The target is a prophage protein from Lactococcus: MDYTEFRKYVEENTRAQGKFLEKATVYLLDKNASRKLAAKWPDSRIEKEANKMWDMNISGAFTNVAEGIKNAENKPRFHNHEEQVSYWINFMNEYEFLENFTDGIDDMEFE

The starting binder is a nanobody, numbered sequentially rather than by an antibody scheme: EVQLVESGGGLVKPGGSLRLSCAASGFMLEPWGQAWFRQAPGKEREFVSKISRDGRTEYADSVKGRFTISRDNAKNSLYLQMNSLRAEDTAVYYCARLTSEEGEVKIIWGQGTLVTVSS

Every structure and binding outcome here is a prediction from a modelled interface, not a measurement.

The first variant combines p.Ser100Leu and p.Glu104Lys in the binder's CDR3. Ser100 has no lasting contact with the target, while Glu104 rests against target Asn51. Against the target, this variant is predicted to perform better than the starting design, and it becomes the incumbent, with both mutations carried forward. Leu100 grazes target Leu21, Lys104 keeps the Asn51 contact, and binder Trp32 stops packing against Leu21. Extra nonpolar surface may help, as may a positive charge near an acidic part of the target, but the pair does not show which mutation is responsible.

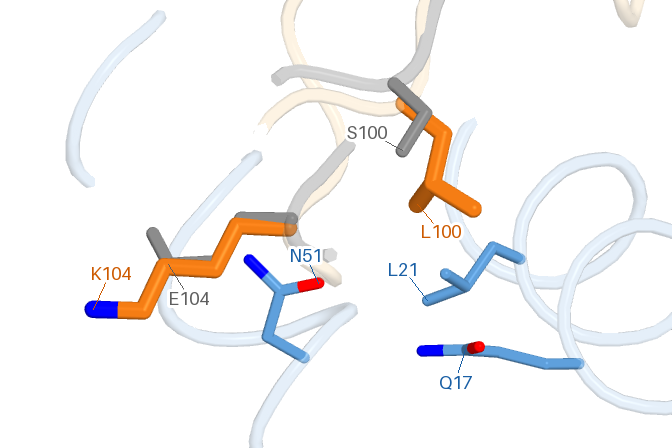
The p.Ser100Leu and p.Glu104Lys mutations, with old side chains in gray, new ones in orange, and target Gln17, Leu21 and Asn51 in blue. Here and below, any dashes link polar atoms that lie close in one sampled model; the text follows the consensus of the predictions, so the two can differ.

The next variant pairs p.Trp32Arg in CDR1 with p.Lys104Asn. Binder Trp32 lies over target Gly18, and Lys104 against target Asn51. Its predicted affinity is lower than the incumbent's. Arg32 only skims target Gly18 and Glu22. Asn104 forms a hydrogen bond to Asn51, but neighbouring binder Val105 loses both its backbone hydrogen bond to that residue and its packing against target Leu21. The new bond probably fails to repay these losses, though the cost cannot be divided between the mutations.

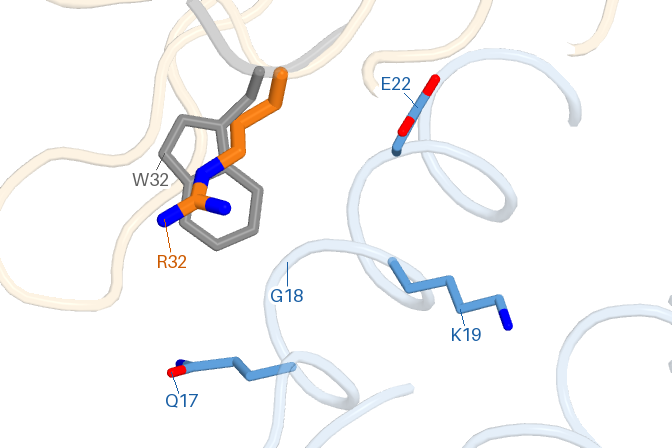
The p.Trp32Arg mutation beside target Gln17, Gly18, Lys19 and Glu22.

Another variant combines p.Trp32Phe with p.Ile107Thr. Binder Trp32 covers target Gly18, while Ile107 in CDR3 nestles among target Thr25, Leu29, Asp43, Ile46 and Glu47, with a backbone hydrogen bond to Glu47. The computed effect on binding is strongly unfavourable. No reliable bound arrangement emerges, so new contacts cannot be assigned. Threonine is smaller and more polar than isoleucine and may fill that site poorly, but the change at position 32 could also contribute.

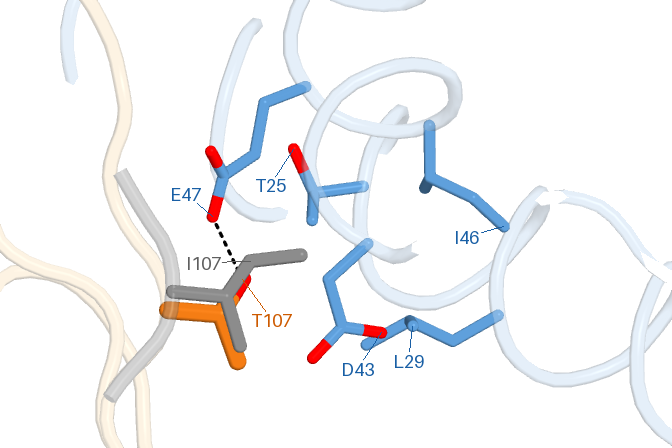
The p.Ile107Thr mutation among target Thr25, Leu29, Asp43, Ile46 and Glu47.

The p.Ile107Arg variant changes only that isoleucine, whose partners include the hydrophobic target residues Leu29 and Ile46. Once arginine is introduced, the nanobody is predicted to become a much weaker binder. Its position on the target is left uncertain. A long, charged side chain is probably difficult to fit and costly to remove from water here, even with target Asp43 and Glu47 nearby.

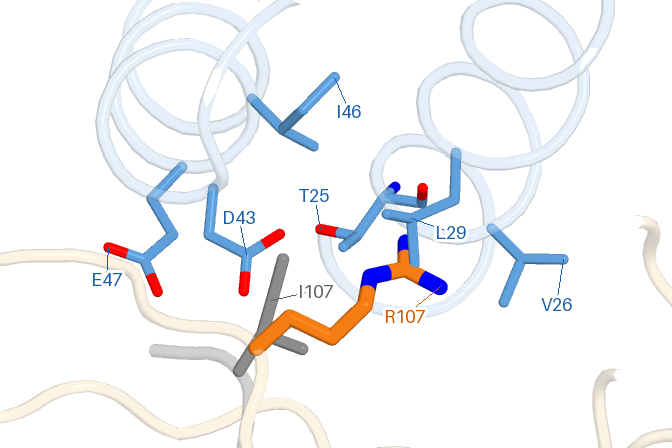
The p.Ile107Arg variant laid onto the incumbent's pose, with target Thr25, Val26, Leu29, Asp43, Ile46 and Glu47.

In CDR2, p.Arg56Gly removes a side chain that lies against target Asp106 and forms a salt bridge with it. With this mutation, interaction with the target is expected to be essentially unaffected, and the incumbent keeps Arg56. Gly56 makes no persistent target contact. The salt bridge seems to add little net stability, as is common when water competes for both charges.

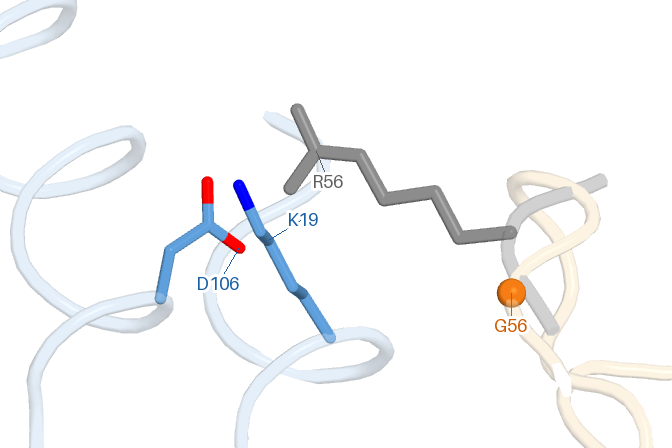
The p.Arg56Gly mutation near target Lys19 and Asp106.

The p.Lys106Gln variant neutralises a CDR3 lysine that packs against target Glu47 and pairs with its charge. In the model it performs on par with the incumbent, and it is not carried forward. Gln106 retains only a glancing contact with Glu47. This salt bridge also looks dispensable, perhaps because binder Val105 and Ile107 still engage the same glutamate.

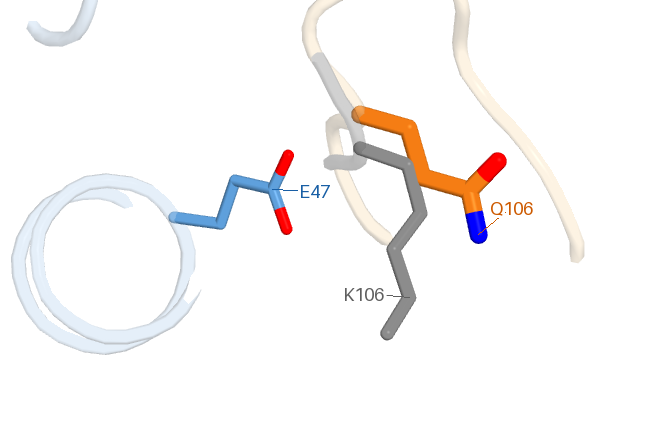
The p.Lys106Gln mutation next to target Glu47.

With p.Ile107Tyr, an aromatic ring replaces the binder isoleucine that reaches from target Thr25 and Leu29 across to Asp43, Ile46 and Glu47. The variant's modelled affinity is far lower than the incumbent's. The complex is too uncertain for contacts to be read. Tyrosine offers ample nonpolar surface, but its rigid ring and hydroxyl probably do not fit the space between these helical residues.

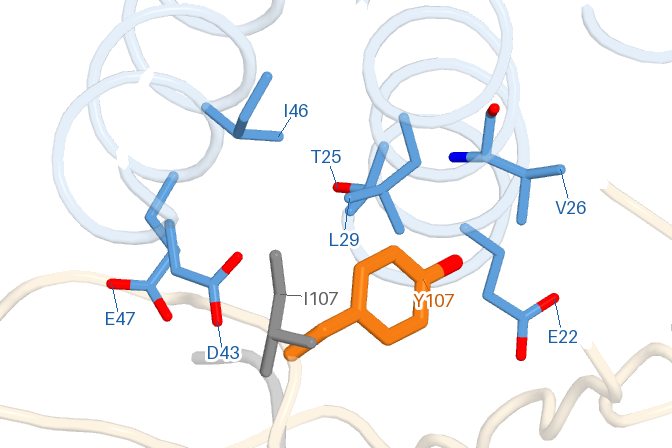
The p.Ile107Tyr variant superimposed on the incumbent's pose, with target residues including Thr25, Leu29, Ile46 and Glu47.

The p.Gly103Leu variant adds a side chain to a CDR3 glycine that makes a backbone hydrogen bond to target Gln17. For binding, the prediction is unfavourable. Leu103 keeps that bond and gains nothing else, so the contacts do not explain the decline. One possibility is that the loop prefers a backbone shape that glycine adopts more easily.

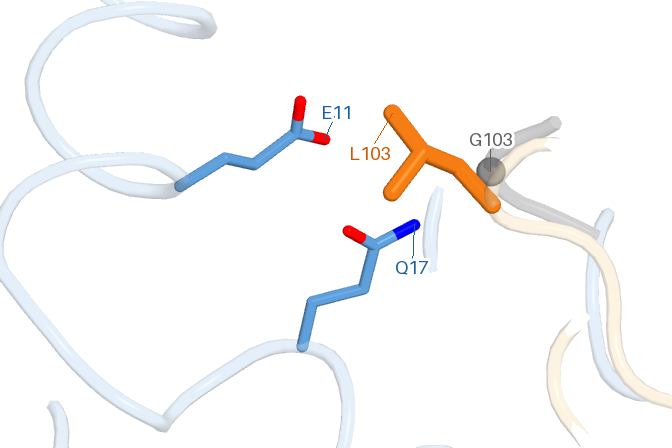
The p.Gly103Leu mutation with target Glu11 and Gln17.

In CDR1, p.Gly33Asn replaces a glycine that has a backbone hydrogen bond to target Glu22 in the incumbent. With asparagine in place, the nanobody is expected to bind far more weakly. The model cannot place it on the target with confidence. Position 33 may have no room for a side chain, or may need glycine's flexibility to shape the loop.

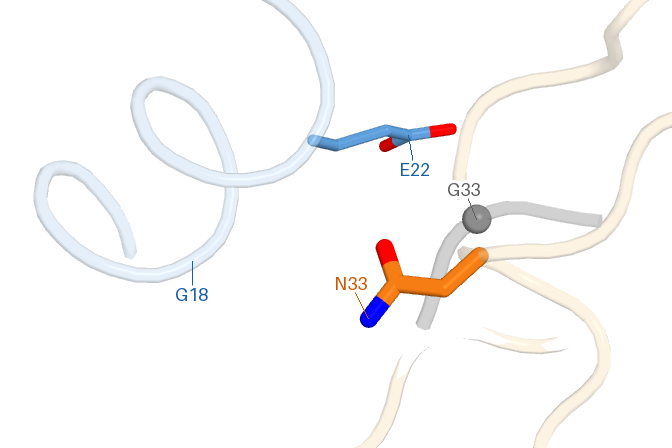
The p.Gly33Asn mutation near target Gly18 and Glu22.

The next variant joins p.Gly33Ser to p.Val105Ile. Binder Gly33 bonds to target Glu22, while Val105 sits against target Leu21 and Glu47 and has a backbone hydrogen bond to target Asn51. In this variant, interaction with the target is predicted to be strongly disfavoured. There is no dependable pose to inspect. Both mutations add only a little bulk, which suggests that at least one site is tightly constrained, without showing which.

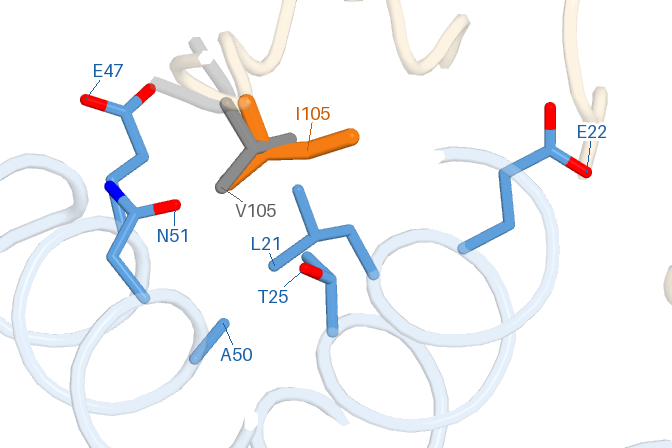
The p.Val105Ile mutation among target Leu21, Glu22, Thr25, Glu47, Ala50 and Asn51.

The p.Ser52Ile variant alters a CDR2 serine that lightly contacts target Glu22 in the incumbent and hydrogen-bonds to it in the starting design. Against the target, its computed performance is worse than the incumbent's. Ile52 likewise only brushes Glu22, so the contacts say little. A branched hydrocarbon is plausibly a poorer neighbour for the carboxylate than a small hydroxyl group.

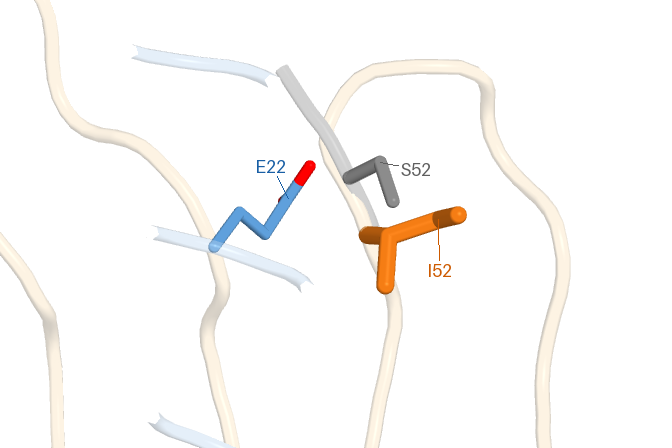
The p.Ser52Ile mutation beside target Glu22.

The p.Met28Thr variant changes a CDR1 methionine that has no consistent contact with the target. Its predicted affinity is higher than the incumbent's, so it becomes the new incumbent, carrying Thr28 alongside Leu100 and Lys104. Thr28 does not engage the target either, and the contacts leave the gain unexplained. An indirect effect on the shape of CDR1 is possible.

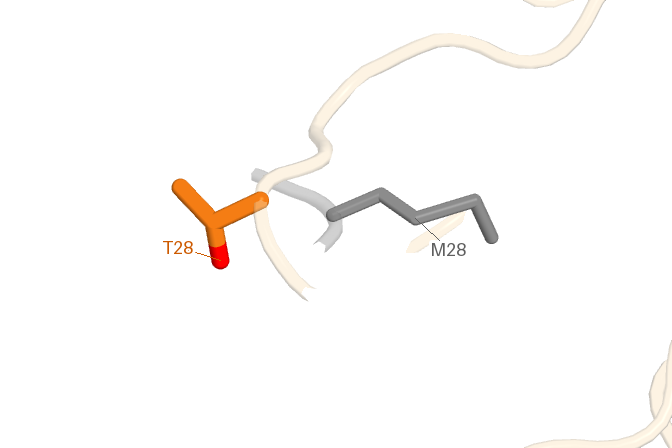
The p.Met28Thr mutation, with no target residue close enough to be drawn.

On this background, p.Gly33Lys puts a positive side chain on the binder glycine whose backbone bonds to target Glu22. The modelled effect on binding is highly unfavourable. No trustworthy complex results, so there is no evidence of a salt bridge to the glutamate. As with asparagine, crowding or backbone strain is the likely problem, and an opposite charge does not appear to overcome it.

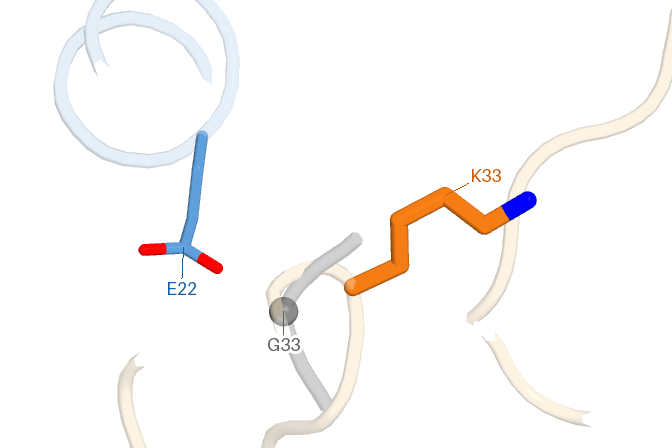
The p.Gly33Lys variant laid onto the incumbent's pose, with target Glu22.

The p.Ser52Arg variant replaces the CDR2 serine, which hydrogen-bonds to target Glu22 in the current incumbent. Once this mutation is made, the nanobody becomes a much weaker binder in the prediction. Arg52 lies against Glu22 without that hydrogen bond and forms a salt bridge to target Asp106, but it also approaches the positive charge of target Lys23. Repulsion may contribute, although the isoleucine and arginine results together suggest a broader preference for a small polar residue.

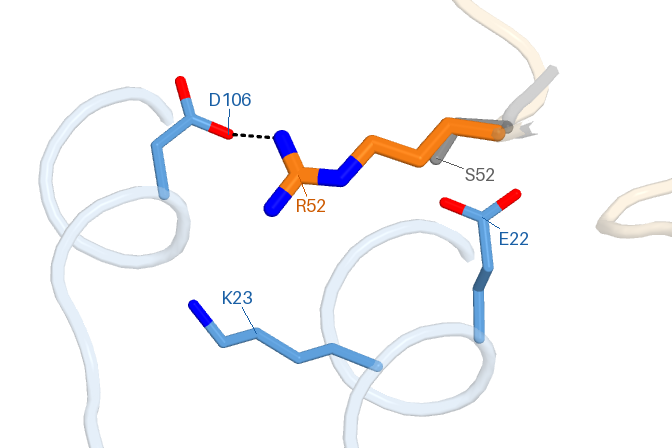
The p.Ser52Arg mutation with target Glu22, Lys23 and Asp106.

Two CDR3 mutations come together in p.Leu100Phe and p.Ile107Leu. Binder Leu100 skims target Gln17 and Leu21, and Ile107 occupies its site around target Leu29 and Ile46. With this pair, binding is expected to be heavily disfavoured. The model gives no credible docking arrangement. Given the other results at position 107, even leucine's different branching may spoil the fit, but the larger Phe100 cannot be ruled out as the cause.

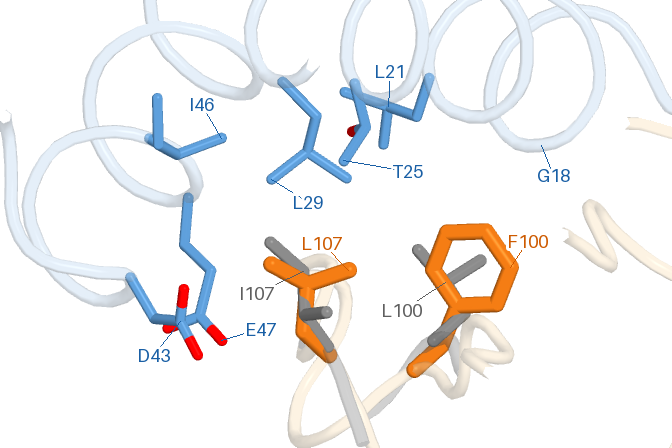
The p.Leu100Phe and p.Ile107Leu mutations with target residues including Gly18, Leu21, Leu29 and Ile46.

Another CDR3 variant combines p.Val105Asn and p.Lys106Phe. Binder Val105 contacts target Leu21, Glu47 and Asn51, while binder Lys106 forms a salt bridge to Glu47. This variant is predicted to perform far worse than the incumbent. Its binding geometry is unresolved. Because glutamine is tolerated at position 106, a polar asparagine beside Leu21 is a likelier cause than the missing charge, although phenylalanine may bring problems of its own.

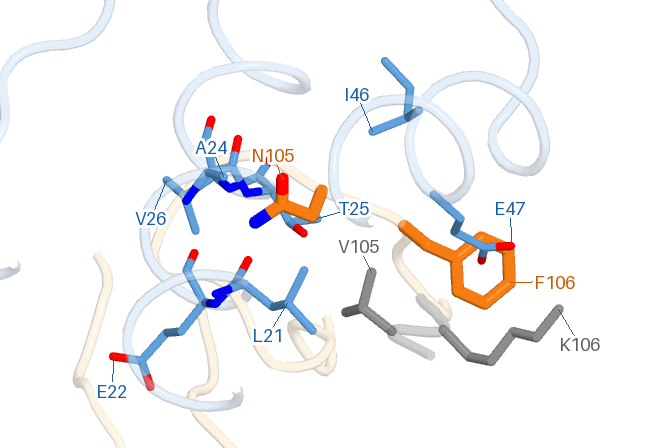
The p.Val105Asn and p.Lys106Phe variant superimposed on the incumbent's pose, with target residues including Leu21, Thr25, Ile46 and Glu47.

The p.Trp32Ser variant removes the large CDR1 ring, which rests on target Arg15 and Gly18 in this incumbent. Its computed affinity is lower than the incumbent's. Ser32 makes only marginal contact with target Glu22, and binder Ser52 loses its hydrogen bond to that residue. Serine is probably too small and polar to cover this stretch of target helix.

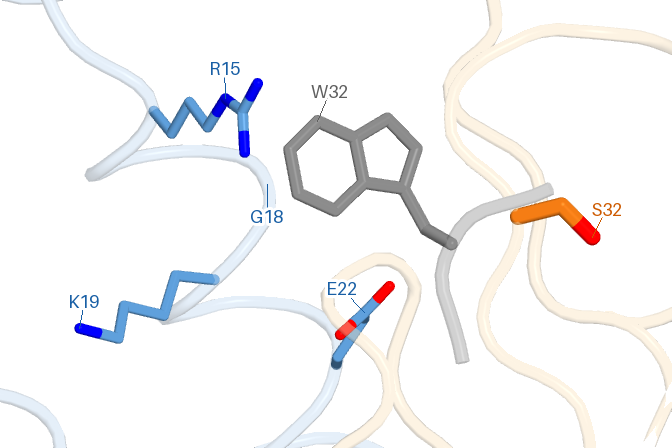
The p.Trp32Ser mutation near target Arg15, Gly18, Lys19 and Glu22.

The next variant pairs p.Gly33Pro in CDR1 with p.Ile51Leu in CDR2. Binder Gly33 has its backbone bond to target Glu22, which binder Ile51 only just reaches. The predicted effect of the pair is very unfavourable. The nanobody has no well-defined placement on the target. Proline adds bulk and restricts the backbone, so it fits the pattern of other Gly33 replacements, though its effect is not separated from that of Leu51.

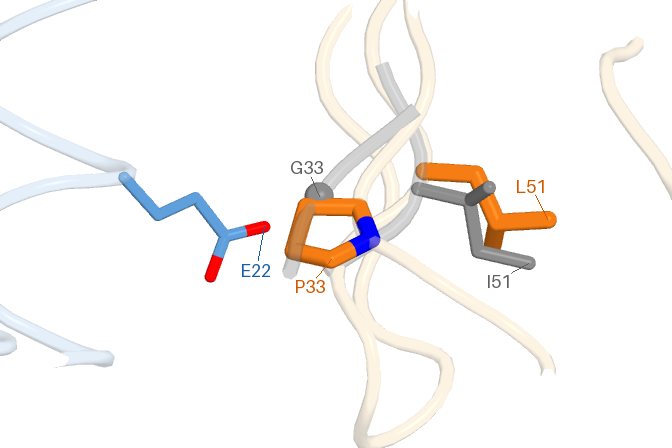
The p.Gly33Pro and p.Ile51Leu mutations with target Glu22.

The p.Trp32Ile variant puts a branched aliphatic side chain in place of the binder ring that covers target Arg15 and Gly18. Once isoleucine is introduced, the nanobody is predicted to become a much tighter binder, and this variant takes over as the incumbent. Ile32 packs against target Gly18, Leu21 and Glu22. Binder Lys50 gains packing and a salt bridge with Glu22, and binder Leu100 settles against target Gln17, while binder Gly33 and Arg53 lose their backbone hydrogen bonds to Glu22. A compact hydrophobic residue seems to fit this helix face better than tryptophan, supplying nonpolar contact that serine and arginine do not and letting nearby residues adjust.

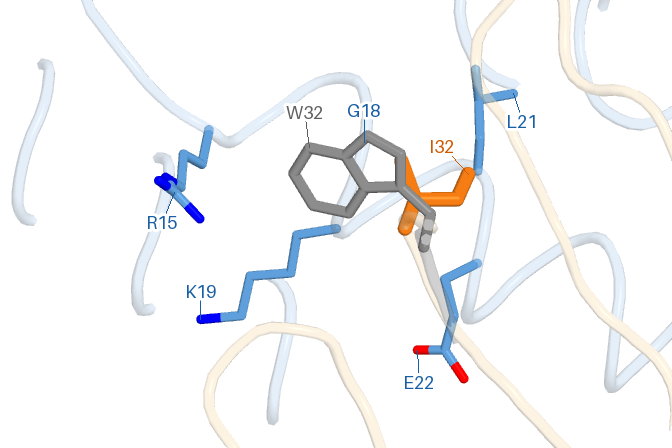
The p.Trp32Ile mutation with target Arg15, Gly18, Lys19, Leu21 and Glu22.

The best design overall carries p.Met28Thr, p.Trp32Ile, p.Ser100Leu and p.Glu104Lys, and is predicted to bind far better than the start, with a confidently modelled interface.

Its sequence is: EVQLVESGGGLVKPGGSLRLSCAASGFTLEPIGQAWFRQAPGKEREFVSKISRDGRTEYADSVKGRFTISRDNAKNSLYLQMNSLRAEDTAVYYCARLTLEEGKVKIIWGQGTLVTVSS

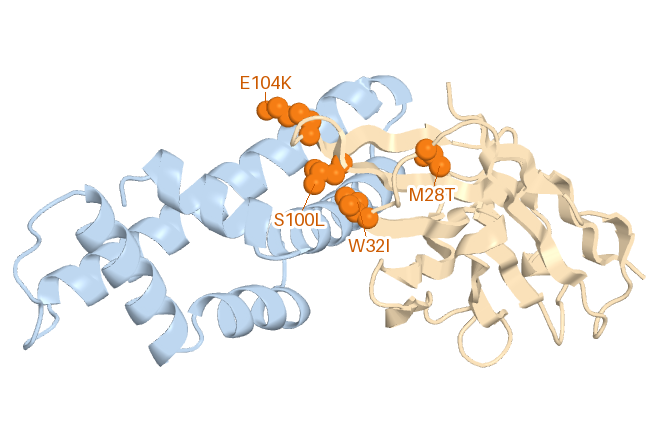
The whole final complex, with the target in pale blue, the binder in pale orange, and the side chains that differ from the start as orange spheres.

For this target, the predictions favour compact hydrophobic side chains fitted closely to its helices. Isoleucine is the best residue tried at binder position 32, against target Gly18, Leu21 and Glu22, and at binder position 107, among target Thr25, Leu29, Asp43, Ile46 and Glu47. Binder Val105 also looks worth keeping against target Leu21, and Leu100 and Lys104 are favoured together, though all three are judged only from paired mutations. Thr28 is favoured without touching the target. Binder Phe37, Phe47, Leu98 and Trp109 extend the modelled packing over target Thr25, Val26 and Leu29, but no variant tests them.

Around target Glu22, the favoured arrangement has a small hydrogen-bonding serine at binder position 52, with binder Lys50 supplying the opposite charge. Glycine is preferred at binder position 103 and strongly at 33, where size or flexibility probably matters more than the backbone bond that the best design lacks. The salt bridges from binder Arg56 and Lys106 can each be given up at little predicted cost. The predictions argue against large or charged residues at 107, a small polar residue at 32, bulk at 52 and every side chain tried at 33, even when a nearby target carboxylate seems to invite a positive charge.